Substitutions in a nanobody directed at a Pseudomonas PepSY domain-containing protein

The target is a PepSY domain-containing protein from Pseudomonas, possibly a single domain of it. The site comprises a lysine-bearing helix, a strand mixing hydrophobic and acidic residues, and their immediate surroundings. All structures and binding effects are computational predictions, with no experimental measurement behind them.

Target sequence: MIEVKDAVKVAKAAANDFLGQEMALNDLMLEEVELDPDNNTWAITLGFNVPNPNKLQRIGAALSGEIFSRKYKTFIIDAQTGEFRSMKIREI

Starting nanobody (VHH, 122 residues): QVQLQESGGGLVQPGGSLRLSCSASGSLSGFDIVGWYRQALGKQRELVANILGDSYTDYIDSVKGRFTISRDNAKNMVYLQMNSLKPEDTAVYFCNARLIRIVGSPTKEDYWGQGTQVTVSS

In silico complex, binder last:
Amino acid sequence: MIEVKDAVKVAKAAANDFLGQEMALNDLMLEEVELDPDNNTWAITLGFNVPNPNKLQRIGAALSGEIFSRKYKTFIIDAQTGEFRSMKIREI
Amino acid sequence: QVQLQESGGGLVQPGGSLRLSCSASGSLSGFDIVGWYRQALGKQRELVANILGDSYTDYIDSVKGRFTISRDNAKNMVYLQMNSLKPEDTAVYFCNARLIRIVGSPTKEDYWGQGTQVTVSS
Repeated sequence: MIEVKDAVKVAKAAANDFLGQEMALNDLMLEEVELDPDNNTWAITLGFNVPNPNKLQRIGAALSGEIFSRKYKTFIIDAQTGEFRSMKIREI
Repeated sequence: QVQLQESGGGLVQPGGSLRLSCSASGSLSGFDIVGWYRQALGKQRELVANILGDSYTDYIDSVKGRFTISRDNAKNMVYLQMNSLKPEDTAVYFCNARLIRIVGSPTKEDYWGQGTQVTVSS
């Protein structure tokens, strides 16, 4: 079984490869870790901020609100081999 | 049950340093992920830094090179060394401890401290 820190590194590499070309992954951080012993997988949830274009346009108009949205993605990593298997969409 | 208590906050000038401490009433060695969050006035709480196990550290982009997280399991302590502080670092800082979740096992809850105020002002 690979160490959990190695699974997190694989997940971060996958996030950059599959998401980083299409969106800015600001503040890419480990959020949650789950082991599935029956399927022998790590589920690594990473969080990151993306710009919120509508709220950015309104900041100068004295409207309050977040200028970024926090998004979460879960990466399934083979716990024996360390192979990236899949990325799952997670609602905010 | 574990209770977390932060200390080391205060008022400091820009460019200054503070060291936050988080003490635990129980054993921290049983927790896999320990981290620091912050909440500025009118903002949502945000993850700042965490440490996975004893050695894997992770930081938001704005604090890299300025903040250092560490843990001392023998003393049941987690630290956040904050250098080159800026006004935008002003917030209440919270310590958090959690376990790796295991499918088929009971859900284990996160533990939170009460927070310590850090104010960076000239």

Numbering is sequential along each chain and follows no antibody scheme. Initially, binder CDR2 residues L52, Y56 and D58 face the target helix (V4 to K12) and target M29 and L30. Binder CDR3 residues I100 to V103 run alongside the target strand around E32 to D36. Each round modifies the incumbent, the best design so far.

1. Following L52→R and Y56→Q in CDR2, predicted binding is greatly reduced. In the incumbent, L52 rests against target V4, K5 and L30, while Y56 covers target K5, V8 and K9 and hydrogen-bonds to K12. The variant cannot be placed reliably on the target. Lost hydrophobic contact and added positive charge near lysines are plausible causes, but the substitutions are not separated.

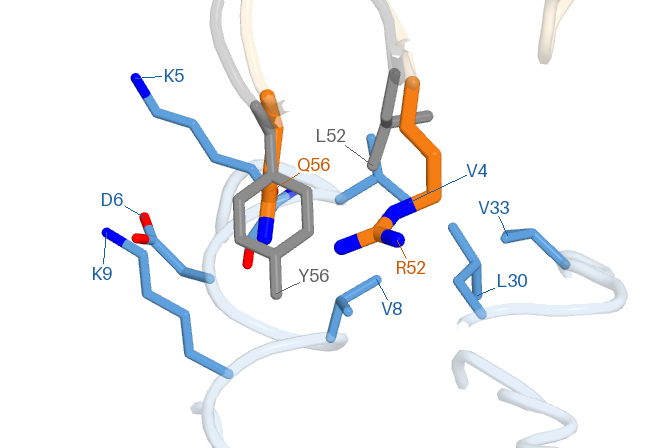
L52→R and Y56→Q are overlaid on the earlier pose, with old side chains gray, new ones orange and target residues, including V4, K5, V8, K9 and L30, blue. In every panel, a dashed line is a polar contact in that particular model; a bond that most other predictions lack is treated as absent in the text.

2. Y56→R alone, when placed in the incumbent, is predicted to be strongly unfavorable to binding. The tyrosine's contacts along the helix give way to an uncertain binding mode. Arginine probably suits this position poorly because target K5, K9 and K12 share its charge. The starting design remains the incumbent.

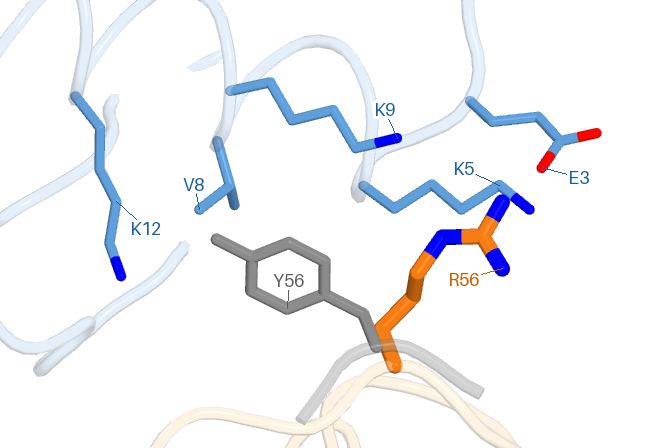
Y56→R is overlaid on the earlier pose beside target K5, V8, K9 and K12.

3. The binder carrying Y56→V and D58→F outperforms the incumbent in modelled binding, and both substitutions are carried forward. V56 retains only the contact with target K5. D58 had a salt bridge to target K12, a hydrogen bond to the L30 backbone and contact with M29; F58 instead nestles among target V8, K12, M29, L30 and L46. Burying a ring between helix and strand may repay the lost polar bonds, although this round alone cannot assign the gain.

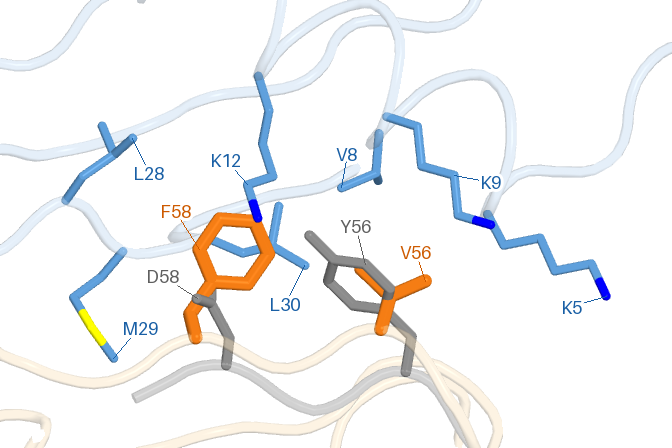
Y56→V and D58→F are shown with target K5, V8, K12, M29 and L30.

4. The computed affinity conferred by S55→Q in CDR2 and R101→M in CDR3 trails that of the incumbent. Either residue at 55 only grazes target K5. M101 keeps the backbone hydrogen bonds to target V33 and L35 and lies against E32 and E34, but lacks the arginine's salt bridge to E34. The missing charge is the likelier cause, though it is not isolated.

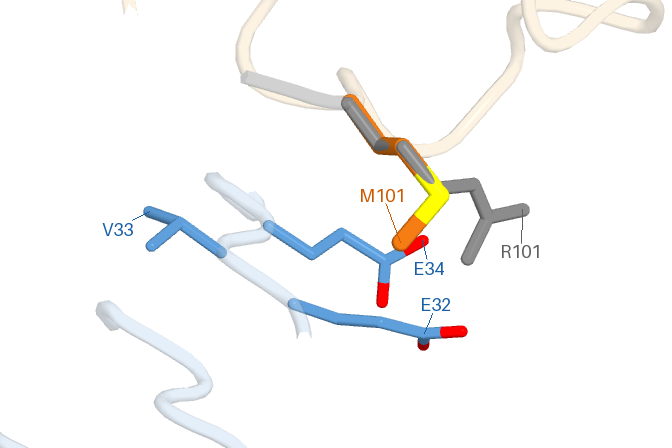
R101→M is shown with target E32, V33 and E34.

5. The modelled interaction of the F58→D variant loses strength against the incumbent. This reversion restores the salt bridge to target K12 and the hydrogen bond to L30, but gives up the ring's contacts with V8 and L46. Binder L52 also parts from target V8. With V56 held constant, the comparison isolates the benefit of phenylalanine and suggests that filling this hydrophobic patch matters more than pairing with the lysine.

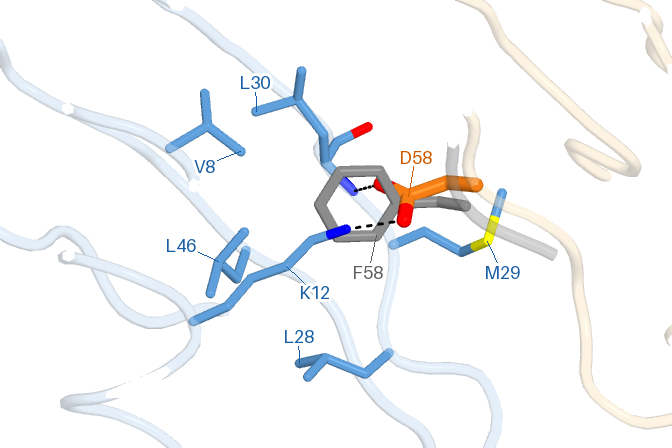
F58→D is shown with target V8, K12, M29, L30 and L46.

6. Following F58→N and, in CDR3, V103→I, predicted binding falls sharply. N58 hydrogen-bonds to target K12 and still meets M29, but no longer reaches V8, L30 or L46. I103 preserves the valine's contacts with target E34 and D36 and its backbone bond to L35, and now also leans on L35. The evident losses are at 58, but either substitution could contribute.

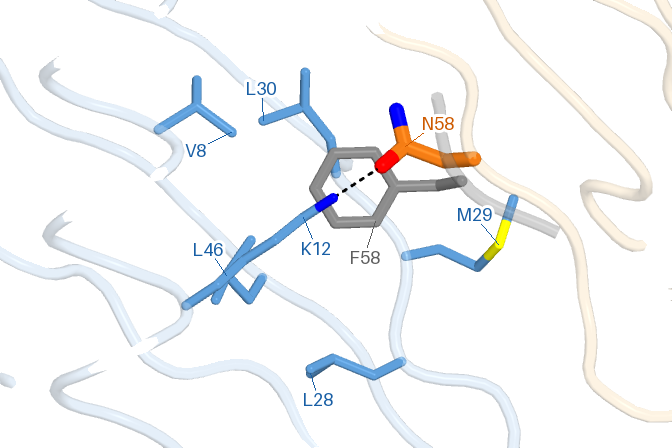
F58→N is shown with target V8, K12, M29, L30 and L46.

7. Y59→W in CDR2 and R101→F, when placed in the incumbent, appear highly unfavorable to computed binding. Position 59 stays at the margin of target L28 and M29. F101 maintains the backbone pairing and contact with target E34 but cannot form the salt bridge, and binder V103 loses touch with E34. A neutral ring may be a poor partner for this acidic strand, while the tryptophan's share is unknown.

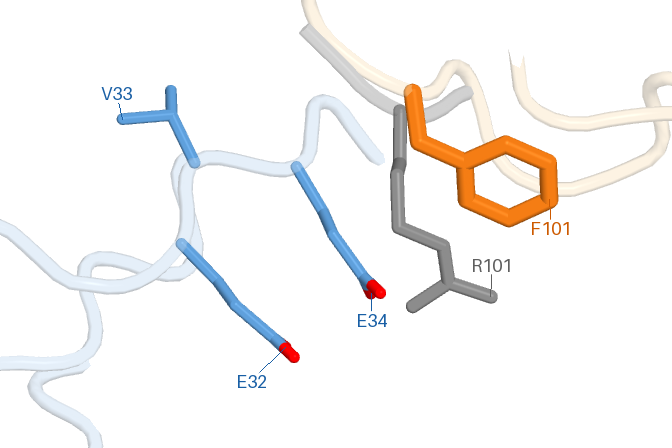
R101→F is shown with target E32, V33 and E34.

8. The binder carrying F58→N and V103→T underperforms the incumbent in predicted binding. N58 again trades broad hydrophobic contact for a hydrogen bond to target K12. T103 keeps the backbone pairing and adds hydrogen bonds to target E34 and the L35 backbone. The decline is milder than in round 6, suggesting that threonine suits this polar stretch better than isoleucine.

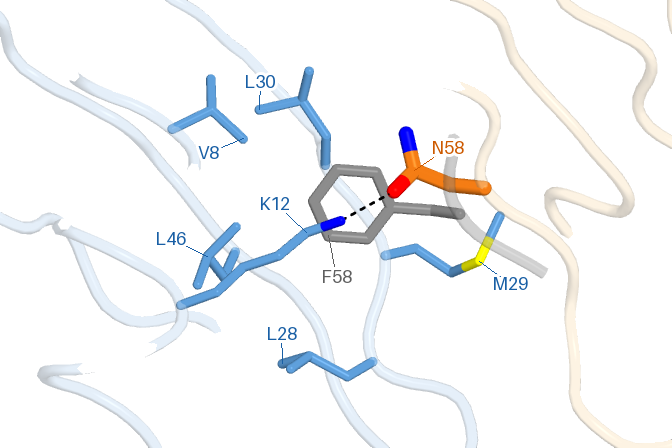
F58→N is shown among target V8, K12, L28, M29, L30 and L46.

9. The expected affinity conferred by Y59→G and R101→L falls far below that of the incumbent. Y59 had only skimmed the target, whereas R101 paired with its strand and formed a salt bridge to its E34. No dependable pose emerges for the variant. Leucine removes the charge and glycine may loosen CDR2, but both explanations are conjectural.

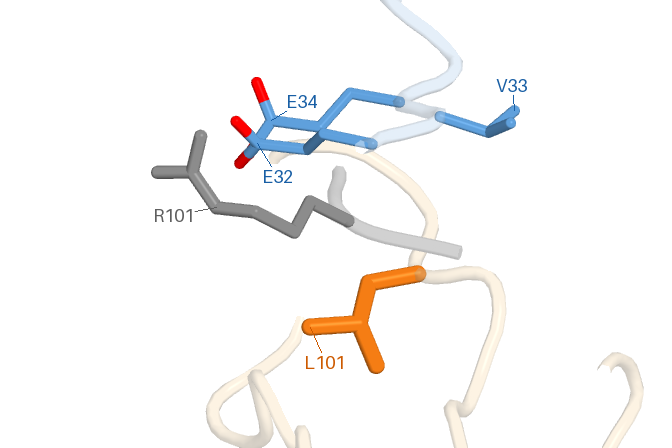
R101→L is overlaid on the earlier pose beside target E32, V33 and E34.

10. The modelled interaction of the T57→V variant keeps roughly the strength of the incumbent. Neither residue at this CDR2 position engages the target consistently, which may explain why exchanging a hydroxyl for a methyl matters little. The substitution is not retained.

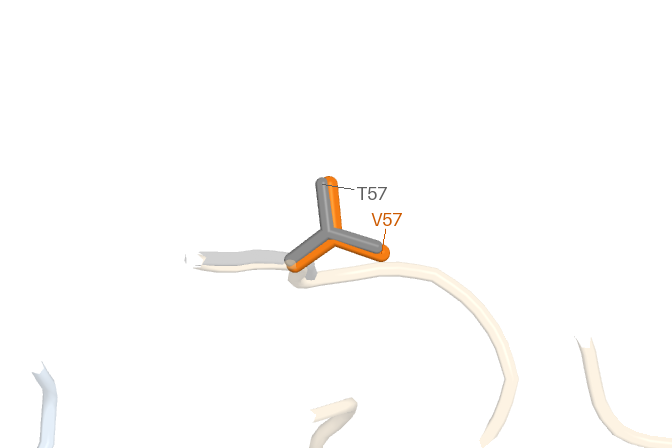
T57→V is shown with no target residue near enough to draw.

11. Following F58→N alone, predicted binding is reduced. Asparagine hydrogen-bonds to target K12 and touches M29, but forfeits V8, L30 and L46. Like aspartate, it seems too small and polar to replace the ring. Comparison with rounds 6 and 8 suggests that V103→T changes little in this background, whereas V103→I adds a penalty that its contacts do not explain.

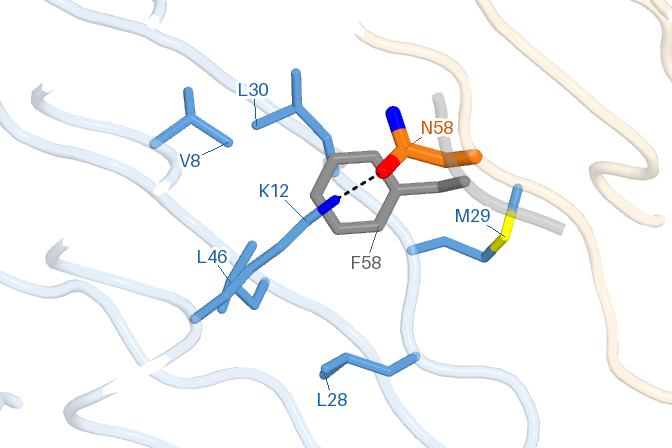
F58→N is shown beside target V8, K12, M29, L30 and L46.

12. I100→V in CDR3, when placed in the incumbent, seems largely inconsequential for computed binding. Isoleucine touches target V4, V33, E34 and W42, while valine reaches only V33. The extra reach apparently contributes little, and the incumbent keeps I100.

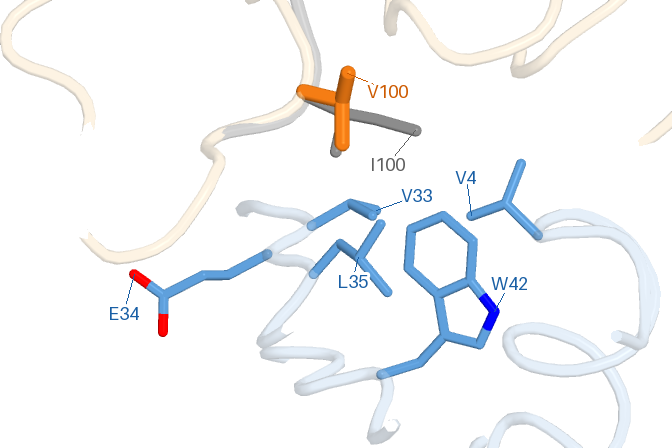
I100→V is shown with target V4, V33, E34 and W42.

13. The binder carrying L52→V outperforms the incumbent in predicted binding and replaces it. Valine gives up the leucine's contact with target L30 but holds V4, K5 and V8. Nearby, binder D54 gains a salt bridge to target K5, and binder V56 now reaches target V8 and K9. The shorter hydrophobic side chain probably lets CDR2 settle more closely against the helix.

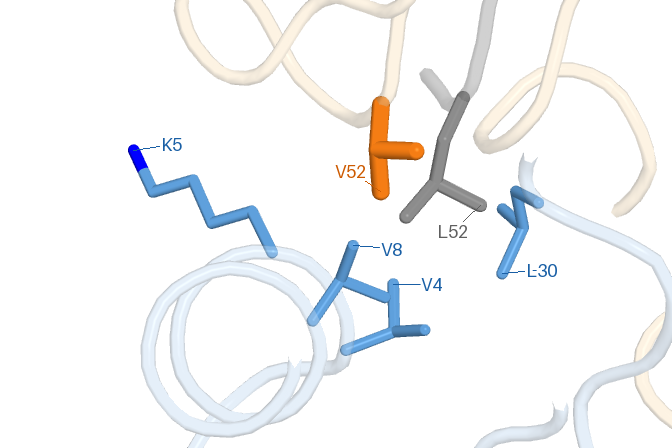
L52→V is shown with target V4, K5, V8 and L30.

14. The computed affinity conferred by I33→Y in CDR1 and N50→D in CDR2 trails the incumbent's by a wide margin. Binder position 33 switches from target V33 to L30, and position 50 exchanges glancing contact with target M29 and L30 for a salt bridge to K12. Meanwhile, binder D54 and R101 lose their respective salt bridges to target K5 and E34, and binder R98 loses its hydrogen bond to the target E31 backbone. The added bulk, the new charge or both may displace the wider interface.

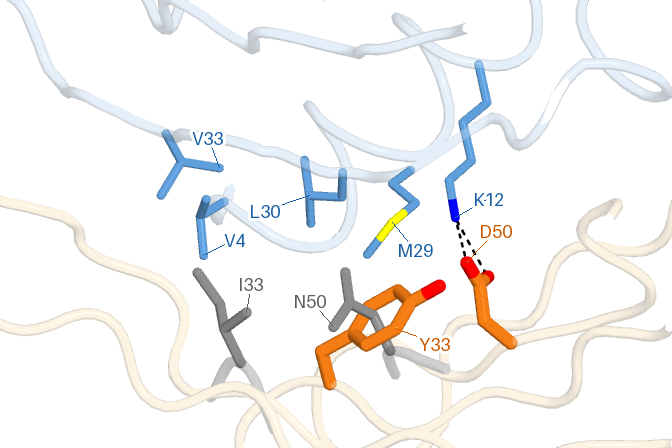
I33→Y and N50→D are shown with target K12, M29, L30 and V33.

15. The variant with D32→N in CDR1 and Y59→F is predicted to interact much more weakly than the incumbent. D32 had rested against target V4, and Y59 only brushed target L28 and M29. The variant's placement is unreliable, and these modest former contacts do not explain so large a decline.

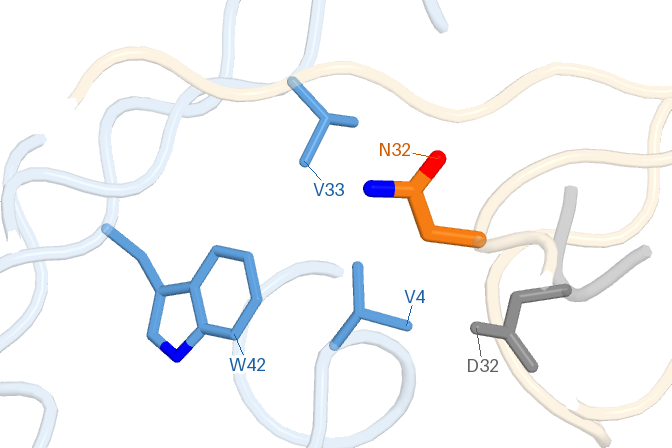
D32→N is overlaid on the earlier pose beside target V4, V33 and W42.

16. Following R101→T, predicted binding is greatly reduced. In this incumbent, R101 forms salt bridges to target E32 and E34 and backbone hydrogen bonds to V33 and L35. T101 makes no lasting contact, and binder V56, F58 and I100 lose touch with target V8, L28 and V4, respectively. The long, positive side chain therefore appears to anchor CDR3, consistent with the declines whenever methionine, phenylalanine or leucine occupies this position.

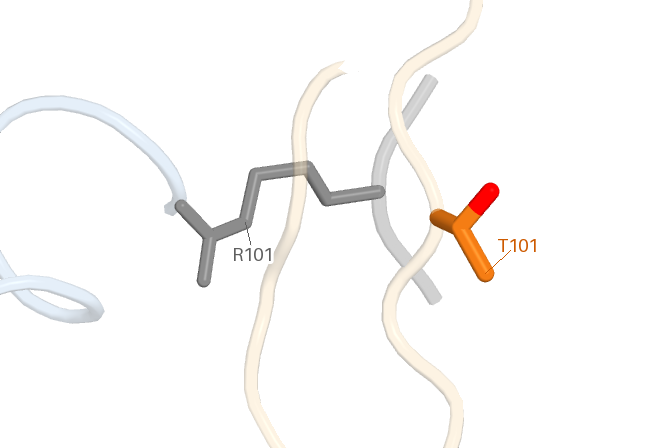
R101→T is shown with the old binder overlaid on the new pose and no target residue near enough to draw.

The best design overall comes from round 13 and carries L52→V, Y56→V and D58→F. It is predicted to bind better than the starting nanobody, and its interface is modelled with confidence.

Final sequence: QVQLQESGGGLVQPGGSLRLSCSASGSLSGFDIVGWYRQALGKQRELVANIVGDSVTFYIDSVKGRFTISRDNAKNMVYLQMNSLKPEDTAVYFCNARLIRIVGSPTKEDYWGQGTQVTVSS

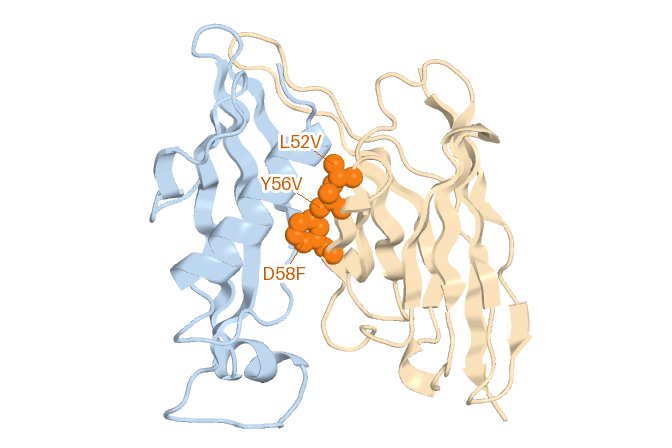
The final complex is shown with the target pale blue, the binder pale orange and the side chains from L52→V, Y56→V and D58→F as orange spheres.

The predictions favor a binder that grips both the helix and the acidic strand. In CDR2, they favor phenylalanine at 58, filling the patch around target V8, M29, L30 and L46, and a compact hydrophobic residue at 52, which accompanies a salt bridge from binder D54 to target K5. Valine fits at 56, although its own benefit is not isolated. In CDR3, they favor arginine at 101 opposite target E32 and E34, with the backbones of binder 101 and 103 paired to the target strand. Valine is tolerated at binder 57 and 100 without gain.

The predictions disfavor positive charge at binder 56 beside the helix lysines, small polar residues at 58, and removal of R101. Substitutions at binder 32, 33, 50 and 59 also warrant caution, although their large predicted losses all arise in pairs and cannot be assigned to one position.